Editing a minibinder against a DUF309 domain-containing protein

A tryptophan sat in the middle of the binding site on the target, a DUF309 domain-containing protein from Bacteriovoracales. It projected from an acidic helix and had other aromatic side chains nearby. Every structure and outcome described here came from computation, not from measurement.

Target sequence: MTSKYYYGQFTEEHLKLLKTGISLYNEEKFWECHEEVEDLWLADYGDDARYVYWVVIQVATSLYHYLDDNLNGAEGMIRKAKRKLEICEKKNVETELLYKYLSWEKFKKIIRKIPEKSKIEDYNELYSFKFKNPNHWDKL

Starting binder, 75 residues: QELNPEEYTKRKVKRLRKKAGNMTELEAIEQLIKVFEKATPEELALIFQAPPKDNEILRKEHLEVMYKRKKELEQ

A model of the two together, with the target as the first chain:
Amino acid sequence: MTSKYYYGQFTEEHLKLLKTGISLYNEEKFWECHEEVEDLWLADYGDDARYVYWVVIQVATSLYHYLDDNLNGAEGMIRKAKRKLEICEKKNVETELLYKYLSWEKFKKIIRKIPEKSKIEDYNELYSFKFKNPNHWDKL
Amino acid sequence: QELNPEEYTKRKVKRLRKKAGNMTELEAIEQLIKVFEKATPEELALIFQAPPKDNEILRKEHLEVMYKRKKELEQ
């Protein structure tokens, strides 16, 4: 086997394409992050690796609602993001790239701490979370 | 702020082509049609950020614009 990853897994190409969206997320430009990553999701229609993009989109949209003081919107989106995390795990989409470059263990932990019935303050830790600086990722 | 279907389509075509490099406008339109024809209600909710009751109307309006543009490009 000359390739480490198979179709449907999150690969180096997926990570490279996600770089701009992660930068926008870290800059707290959550609507722009949503639009950037949605483009990737549209282009990748049918690829199970797009569930990673879906998680990022839904978390960014949740935080957009959080900043808009829209608890119902934030809560609905985070619930959907939790379901997409389960799908990533069940479909074996996750690769070590997520853990190495996207702080995936911490990211999932913070998301999963938010209760089903939440208060706006329950999103403060998620809002404070930043991915590793994409400029420090290895050449991809 | 949601774009009308025509503005949405123009913007998404431009962005898809920028990412793909070699994609024609017709190919970009065909990709959008593929997505919008097959999208589940949940996928539409992600795209539109609108009340679920409006999503099928929005699907139809966007597809009409996309089909019209496809026909223009094929002439």

That tryptophan was target W41. At the start, E43, L46 and I47 on the binder's third helix lay against it, while the second helix covered target L42 and Y45. The first helix paired R11, K12, R15 and K19 with the target's acidic E35, E36, E38 and D39. Each trial edited the best binder so far, called the reference, and was compared with it.

In the first trial, E43Q yielded a binder predicted to grip the target far less firmly than the reference. Binder E43 had nestled among target W41, Y45 and W54, with a hydrogen bond to Y45 and a salt bridge to target R50. The variant could not be placed reliably on the target. Glutamine is about the size of glutamate but neutral, so the charge probably mattered. The edit was dropped.

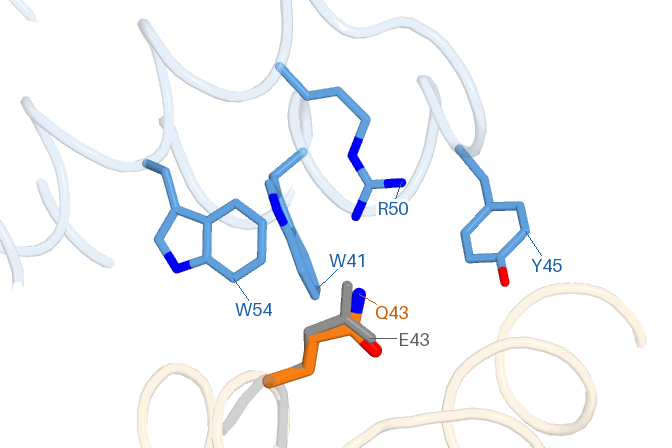
E43Q, with the old side chain in gray, the new one in orange, and target W41, Y45, R50 and W54 in blue. In every panel, a dashed line is a polar contact in that particular model; the text goes by what most predictions agree on, which may be fewer bonds.

The predicted affinity of the L16A variant came out behind the reference. On the first helix, binder L16 had rested on target A43, whereas alanine made no lasting contact. Binder K19 gained a salt bridge to target D39 but left L40, binder Q31 lost its hydrogen bond to the target backbone, and binder V35 left target Y45. The leucine's bulk may have helped seat both helices, and it stayed.

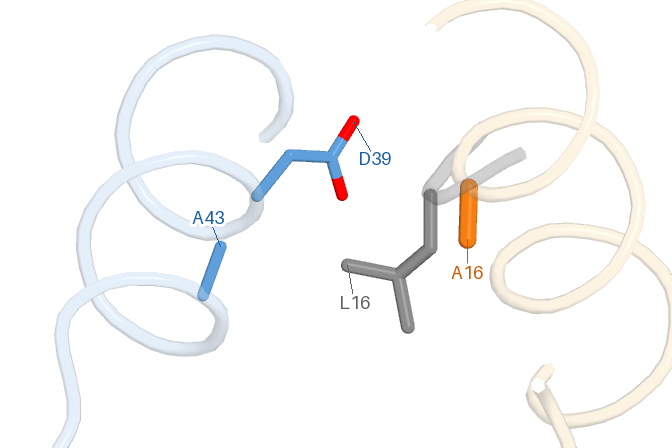
L16A beside target D39 and A43.

Computed for Y8N, K38L and E42F together: far weaker binding. Binder Y8 had hydrogen-bonded to target E38, binder K38 had held target Y45, and binder E42 had leaned on target W54 while pairing with K84. No dependable complex emerged. Each edit disturbed a polar contact on a different helix, so none could be blamed alone, and all were discarded.

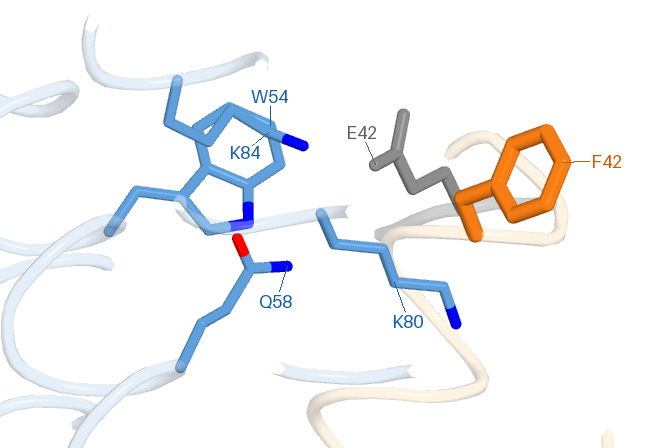
E42F near target W54, Q58, K80 and K84.

For the R15N variant, the interface was predicted to bind better. Binder R15, on the first helix, had formed salt bridges with target E36 and D39. Asparagine gave these up, but stayed against D39 and hydrogen-bonded to it. Exposed salt bridges compete with water, and a long side chain loses much freedom when pinned, so a compact hydrogen-bond donor may have been the cheaper fit. This variant became the reference.

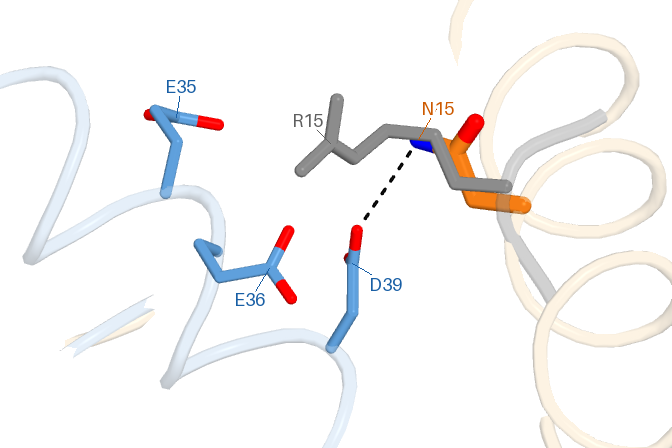
R15N facing target E35, E36 and D39.

As I read the prediction, R11K was a gain for binding. Binder R11, a helical turn from N15, had paired with target E35 at the start but only grazed it in the current reference. Lysine restored the salt bridge. With the charge unchanged, the likely difference was how well the side chain's reach and shape suited the gap. K11 was carried forward.

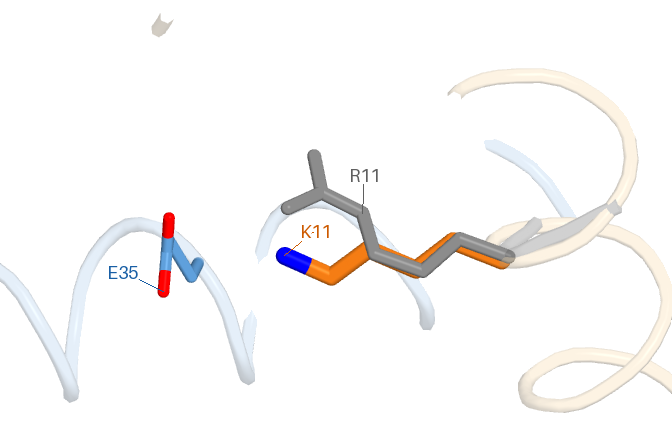
R11K beside target E35.

Q31Y, T40D and I47L yielded a binder expected to grip the target more firmly. On the second helix, binder Q31 had hydrogen-bonded to the backbone of target L42 and A43. Tyrosine kept those bonds, reached the backbone of target Y45 as well, and lay against L42 and A43. Binder loop position 40 had no steady partner before or after, and binder L47 kept the contact with target W41 but not L42.

Elsewhere, binder K12 regained a salt bridge to target E38 and binder L32 met target L42, while binder K38 let go of target Y45. The new ring was a plausible source of the gain, though it was not tested alone. All three edits entered the reference.

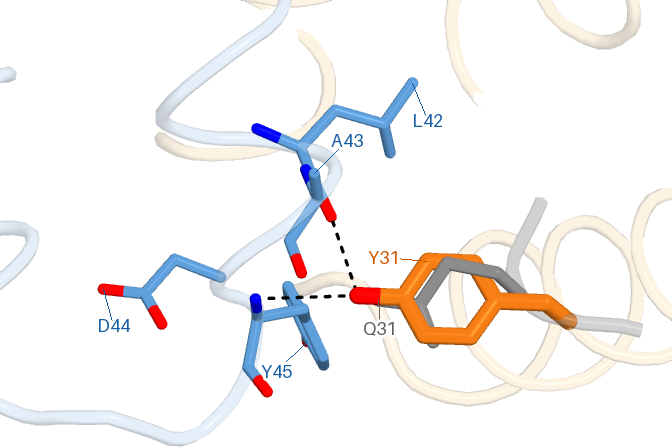
Q31Y alongside target L42, A43, D44 and Y45.

The modelled affinity of the V13T, P41D and V65F variant came out about even with the reference. These positions, on the binder's first, third and fourth helices, held no steady contact with the target before or after, which probably explained the indifference. The reference stood.

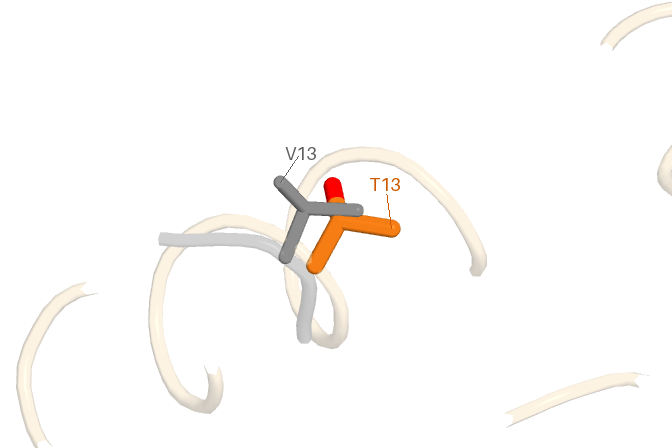
V13T, with no target residue near enough to draw.

Computed for N15R, L47R and Q49G: much weaker binding, with no reliable placement on the target. In the reference, binder N15 had bonded to target D39, binder L47 had covered target W41, and binder Q49, in a loop, had bonded to target H34. N15R reversed an earlier gain, L47R put a charge at a hydrophobic contact, and Q49G removed a side chain. Any of them could have contributed, and none was kept.

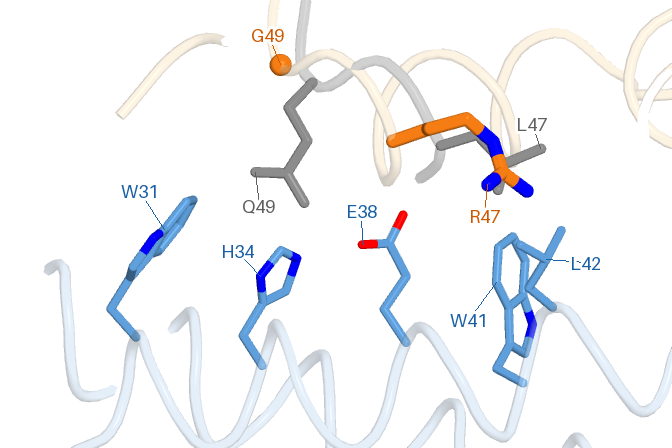
L47R and Q49G near target W31, H34, E38, W41 and L42.

For the V65F variant, the interface was predicted to bind much as before. Neither valine nor phenylalanine at this fourth-helix position engaged the target, so the larger side chain apparently had nothing to add. The reference retained V65.

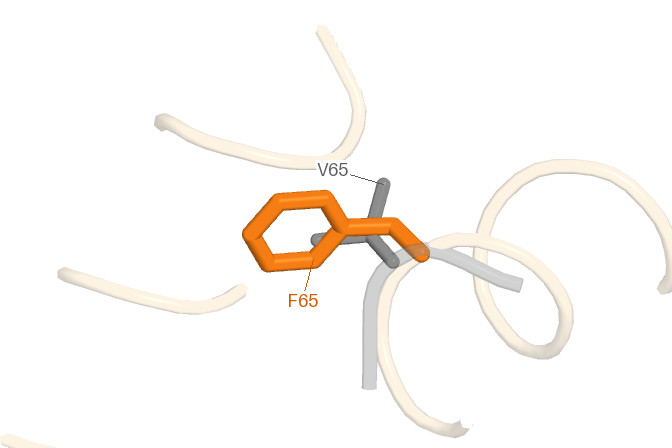
V65F, with no target residue within drawing range.

To my reading, N15F, E42W and E43F were a large predicted loss for binding. Aromatic rings replaced the binder side chains that had hydrogen-bonded to target D39 and formed salt bridges with target K84 and R50, and no trustworthy complex resulted. Although this site was rich in rings, adding more apparently could not substitute for polar partners, and crowding was possible too. The set was rejected.

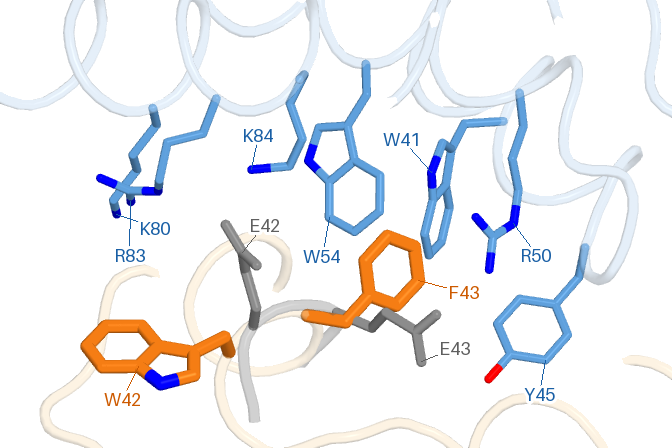
E42W and E43F laid onto the earlier design's pose, near target W41, Y45, R50, W54 and K84.

L16E, E43A and Q49E yielded a binder predicted to hold the target far less firmly, and its bound position was unresolved. Alanine could not reproduce binder E43's bonds to target Y45 and R50. The other edits placed negative charges near the acidic target helix, where binder L16 had met A43 and binder Q49 had met H34. The result agreed with the single edits at 16 and 43 without dividing the blame. The reference was unchanged.

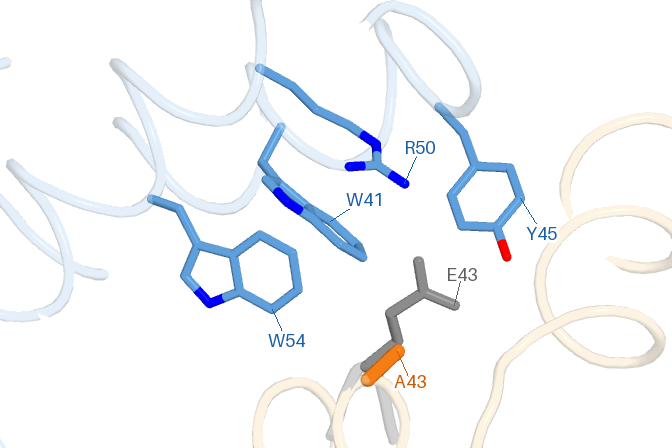
E43A laid onto the earlier design's pose, among target W41, Y45, R50 and W54.

The computed affinity of the N15K, L46R and L47K variant came out far behind the reference. Binder L46 had fitted among target E38, W41, W54 and I57, with binder L47 also on W41. The variant found no convincing arrangement on the target. Burying charges on that largely nonpolar patch was probably costly, though replacing binder N15 opposite target D39 may also have hurt. These edits were left behind.

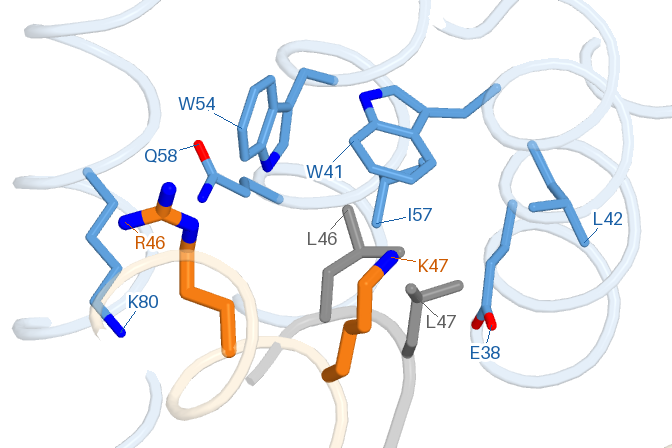
L46R and L47K laid onto the earlier design's pose, near target E38, W41, W54 and I57.

Computed for Y31R, F48T and Q49G: far weaker binding. Of the tyrosine's contacts, binder R31 kept only the hydrogen bond to the backbone of target A43, and binder G49 lost target H34. Binder position 48 had no steady target contact either way, though it might have supported the fold. New contacts from binder L16 to target L42 and binder E42 to target Q58 appeared, while binder E43 and L46 ceased to lie against target Y45 and E38, respectively. Thinner packing seemed a likely cause, and the reference remained.

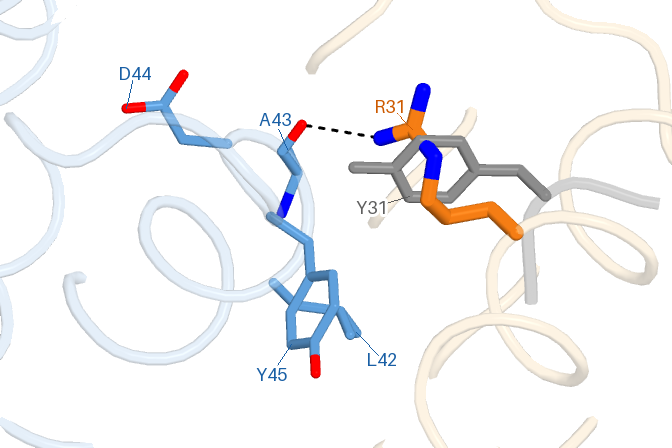
Y31R next to target L42, A43, D44 and Y45.

For the Y31R, V35I and L47P variant, the interface was predicted to bind far worse. Binder R31 bonded to the backbone of target A43 and touched Y45, and binder I35 added target W41 to the valine's contacts. Binder P47, however, left W41 and merely brushed target H34. The whole binder shifted. Despite some new contacts, its E42 lost target W54 and K84, and its E43 lost target W41. Proline lacks a backbone amide hydrogen and may have distorted the third helix, although its effect was not isolated. Nothing was carried forward.

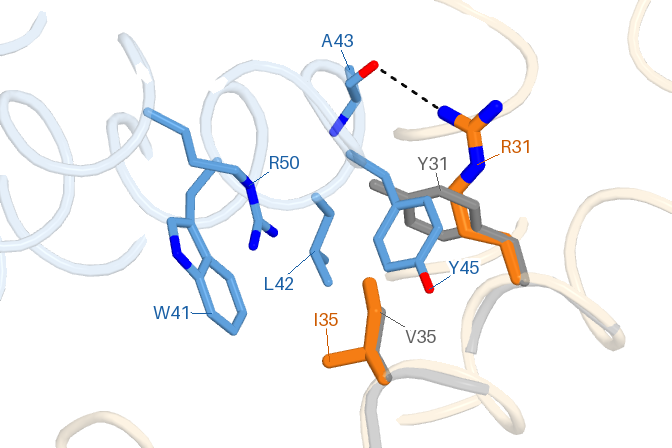
Y31R and V35I, with the old binder laid onto the new pose, near target W41, L42, A43 and Y45.

The way I saw it, P5A, Y31W and P41D were a predicted gain for binding. Binder W31 kept the hydrogen bond to the backbone of target L42, gave up those to A43 and Y45, and lay against these last residues. Binder L16 also reached target L42. Binder positions 5 and 41 stayed out of steady contact. The broader ring offered a tempting explanation, but replacing the prolines could also have altered the helices. All three edits joined the reference.

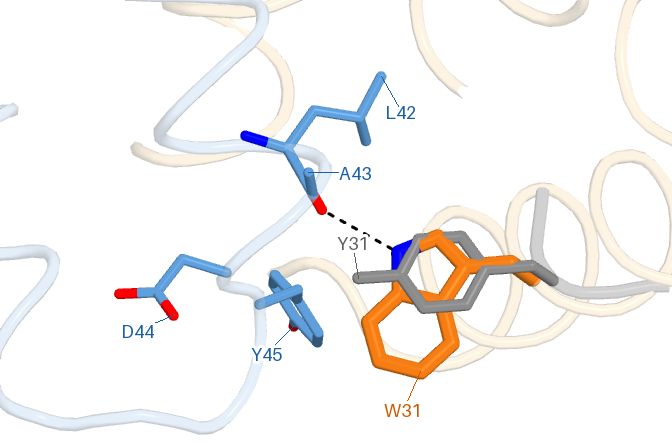
Y31W next to target L42, A43, D44 and Y45.

K19R yielded a binder expected to grip the target about as firmly as the reference. On the first helix, binder K19 had paired with target E36 and lain across D39 and L40. Arginine kept only L40, and binder L16 slipped off target L42. These lost contacts did not explain the even result. K19 stayed.

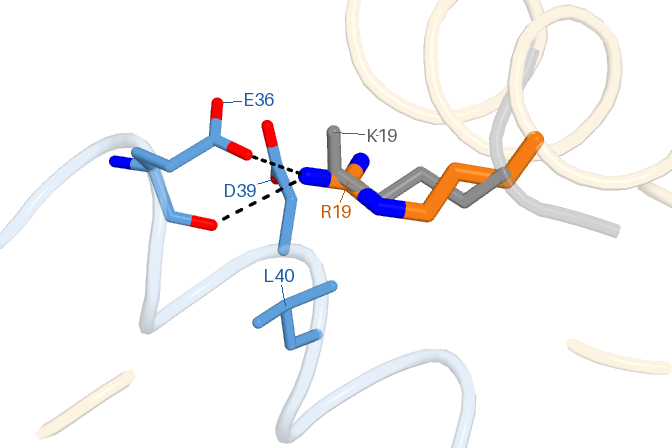
K19R facing target E36, D39 and L40.

The predicted affinity of the L32Y, E42D and L47V variant came out behind the reference. Each new binder residue kept its target partners: Y32 met L42, D42 met W54 and K84, and V47 met W41. Yet binder L16 and V35 both lost target L42, while binder K38 regained target Y45. One bulkier and two shorter side chains may have subtly changed how the helices sat. The edits were not adopted.

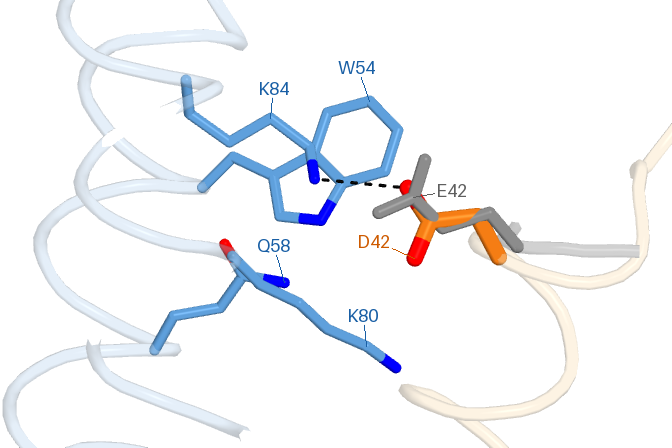
E42D near target W54, Q58, K80 and K84.

Computed for V35S, A39N and L47H: much weaker binding, without a dependable bound structure. Binder V35 had covered target L42 and Y45, binder A39 in the loop had just skimmed Y45, and binder L47 had rested on target W41. All three replacements were more polar, which probably suited this hydrophobic surface poorly, though their effects could not be separated. The reference was retained.

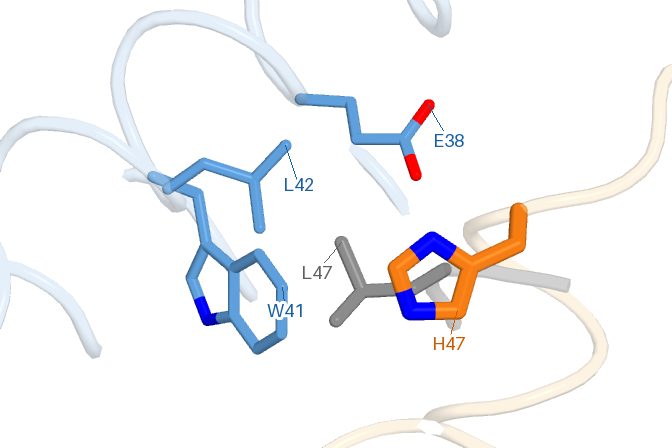
L47H beside target E38, W41 and L42.

The best design overall was the one produced by the P5A, Y31W and P41D trial. It differed from the start by P5A, R11K, R15N, Q31W, T40D, P41D and I47L, and was predicted to bind far better, through a confidently modelled interface.

Final binder: QELNAEEYTKKKVKNLRKKAGNMTELEAIEWLIKVFEKADDEELALLFQAPPKDNEILRKEHLEVMYKRKKELEQ

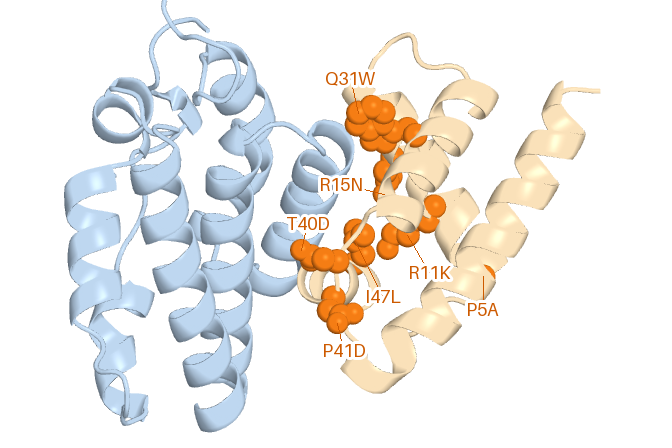
The final complex, with the target in pale blue, the binder in pale orange, and side chains that differ from the start as orange spheres.

Along the target's acidic helix, the predictions favored lysine at binder position 11 and a short, neutral asparagine at 15, each over arginine. Binder K12 and K19 supplied further salt bridges, and arginine was tolerated at 19. Around target L42, A43 and Y45, they favored leucine at binder position 16 and designs with hydrophobic L32 and V35 and a hydrogen-bonding aromatic residue at 31. Around target W41 and W54, the favored binder had leucines at 46 and 47, and glutamates at 42 and 43 to pair with target K84 and R50, while its Q49 reached target H34.

The clearest thing to avoid was neutralizing binder E43, followed by trimming L16 to alanine, since each lowered predicted binding on its own. On the less certain evidence of combined edits, the predictions also disfavored charged or polar replacements at binder positions 35, 46 and 47, proline at 47, arginine at 31, glycine at 49, and aromatic rings in place of the paired glutamates.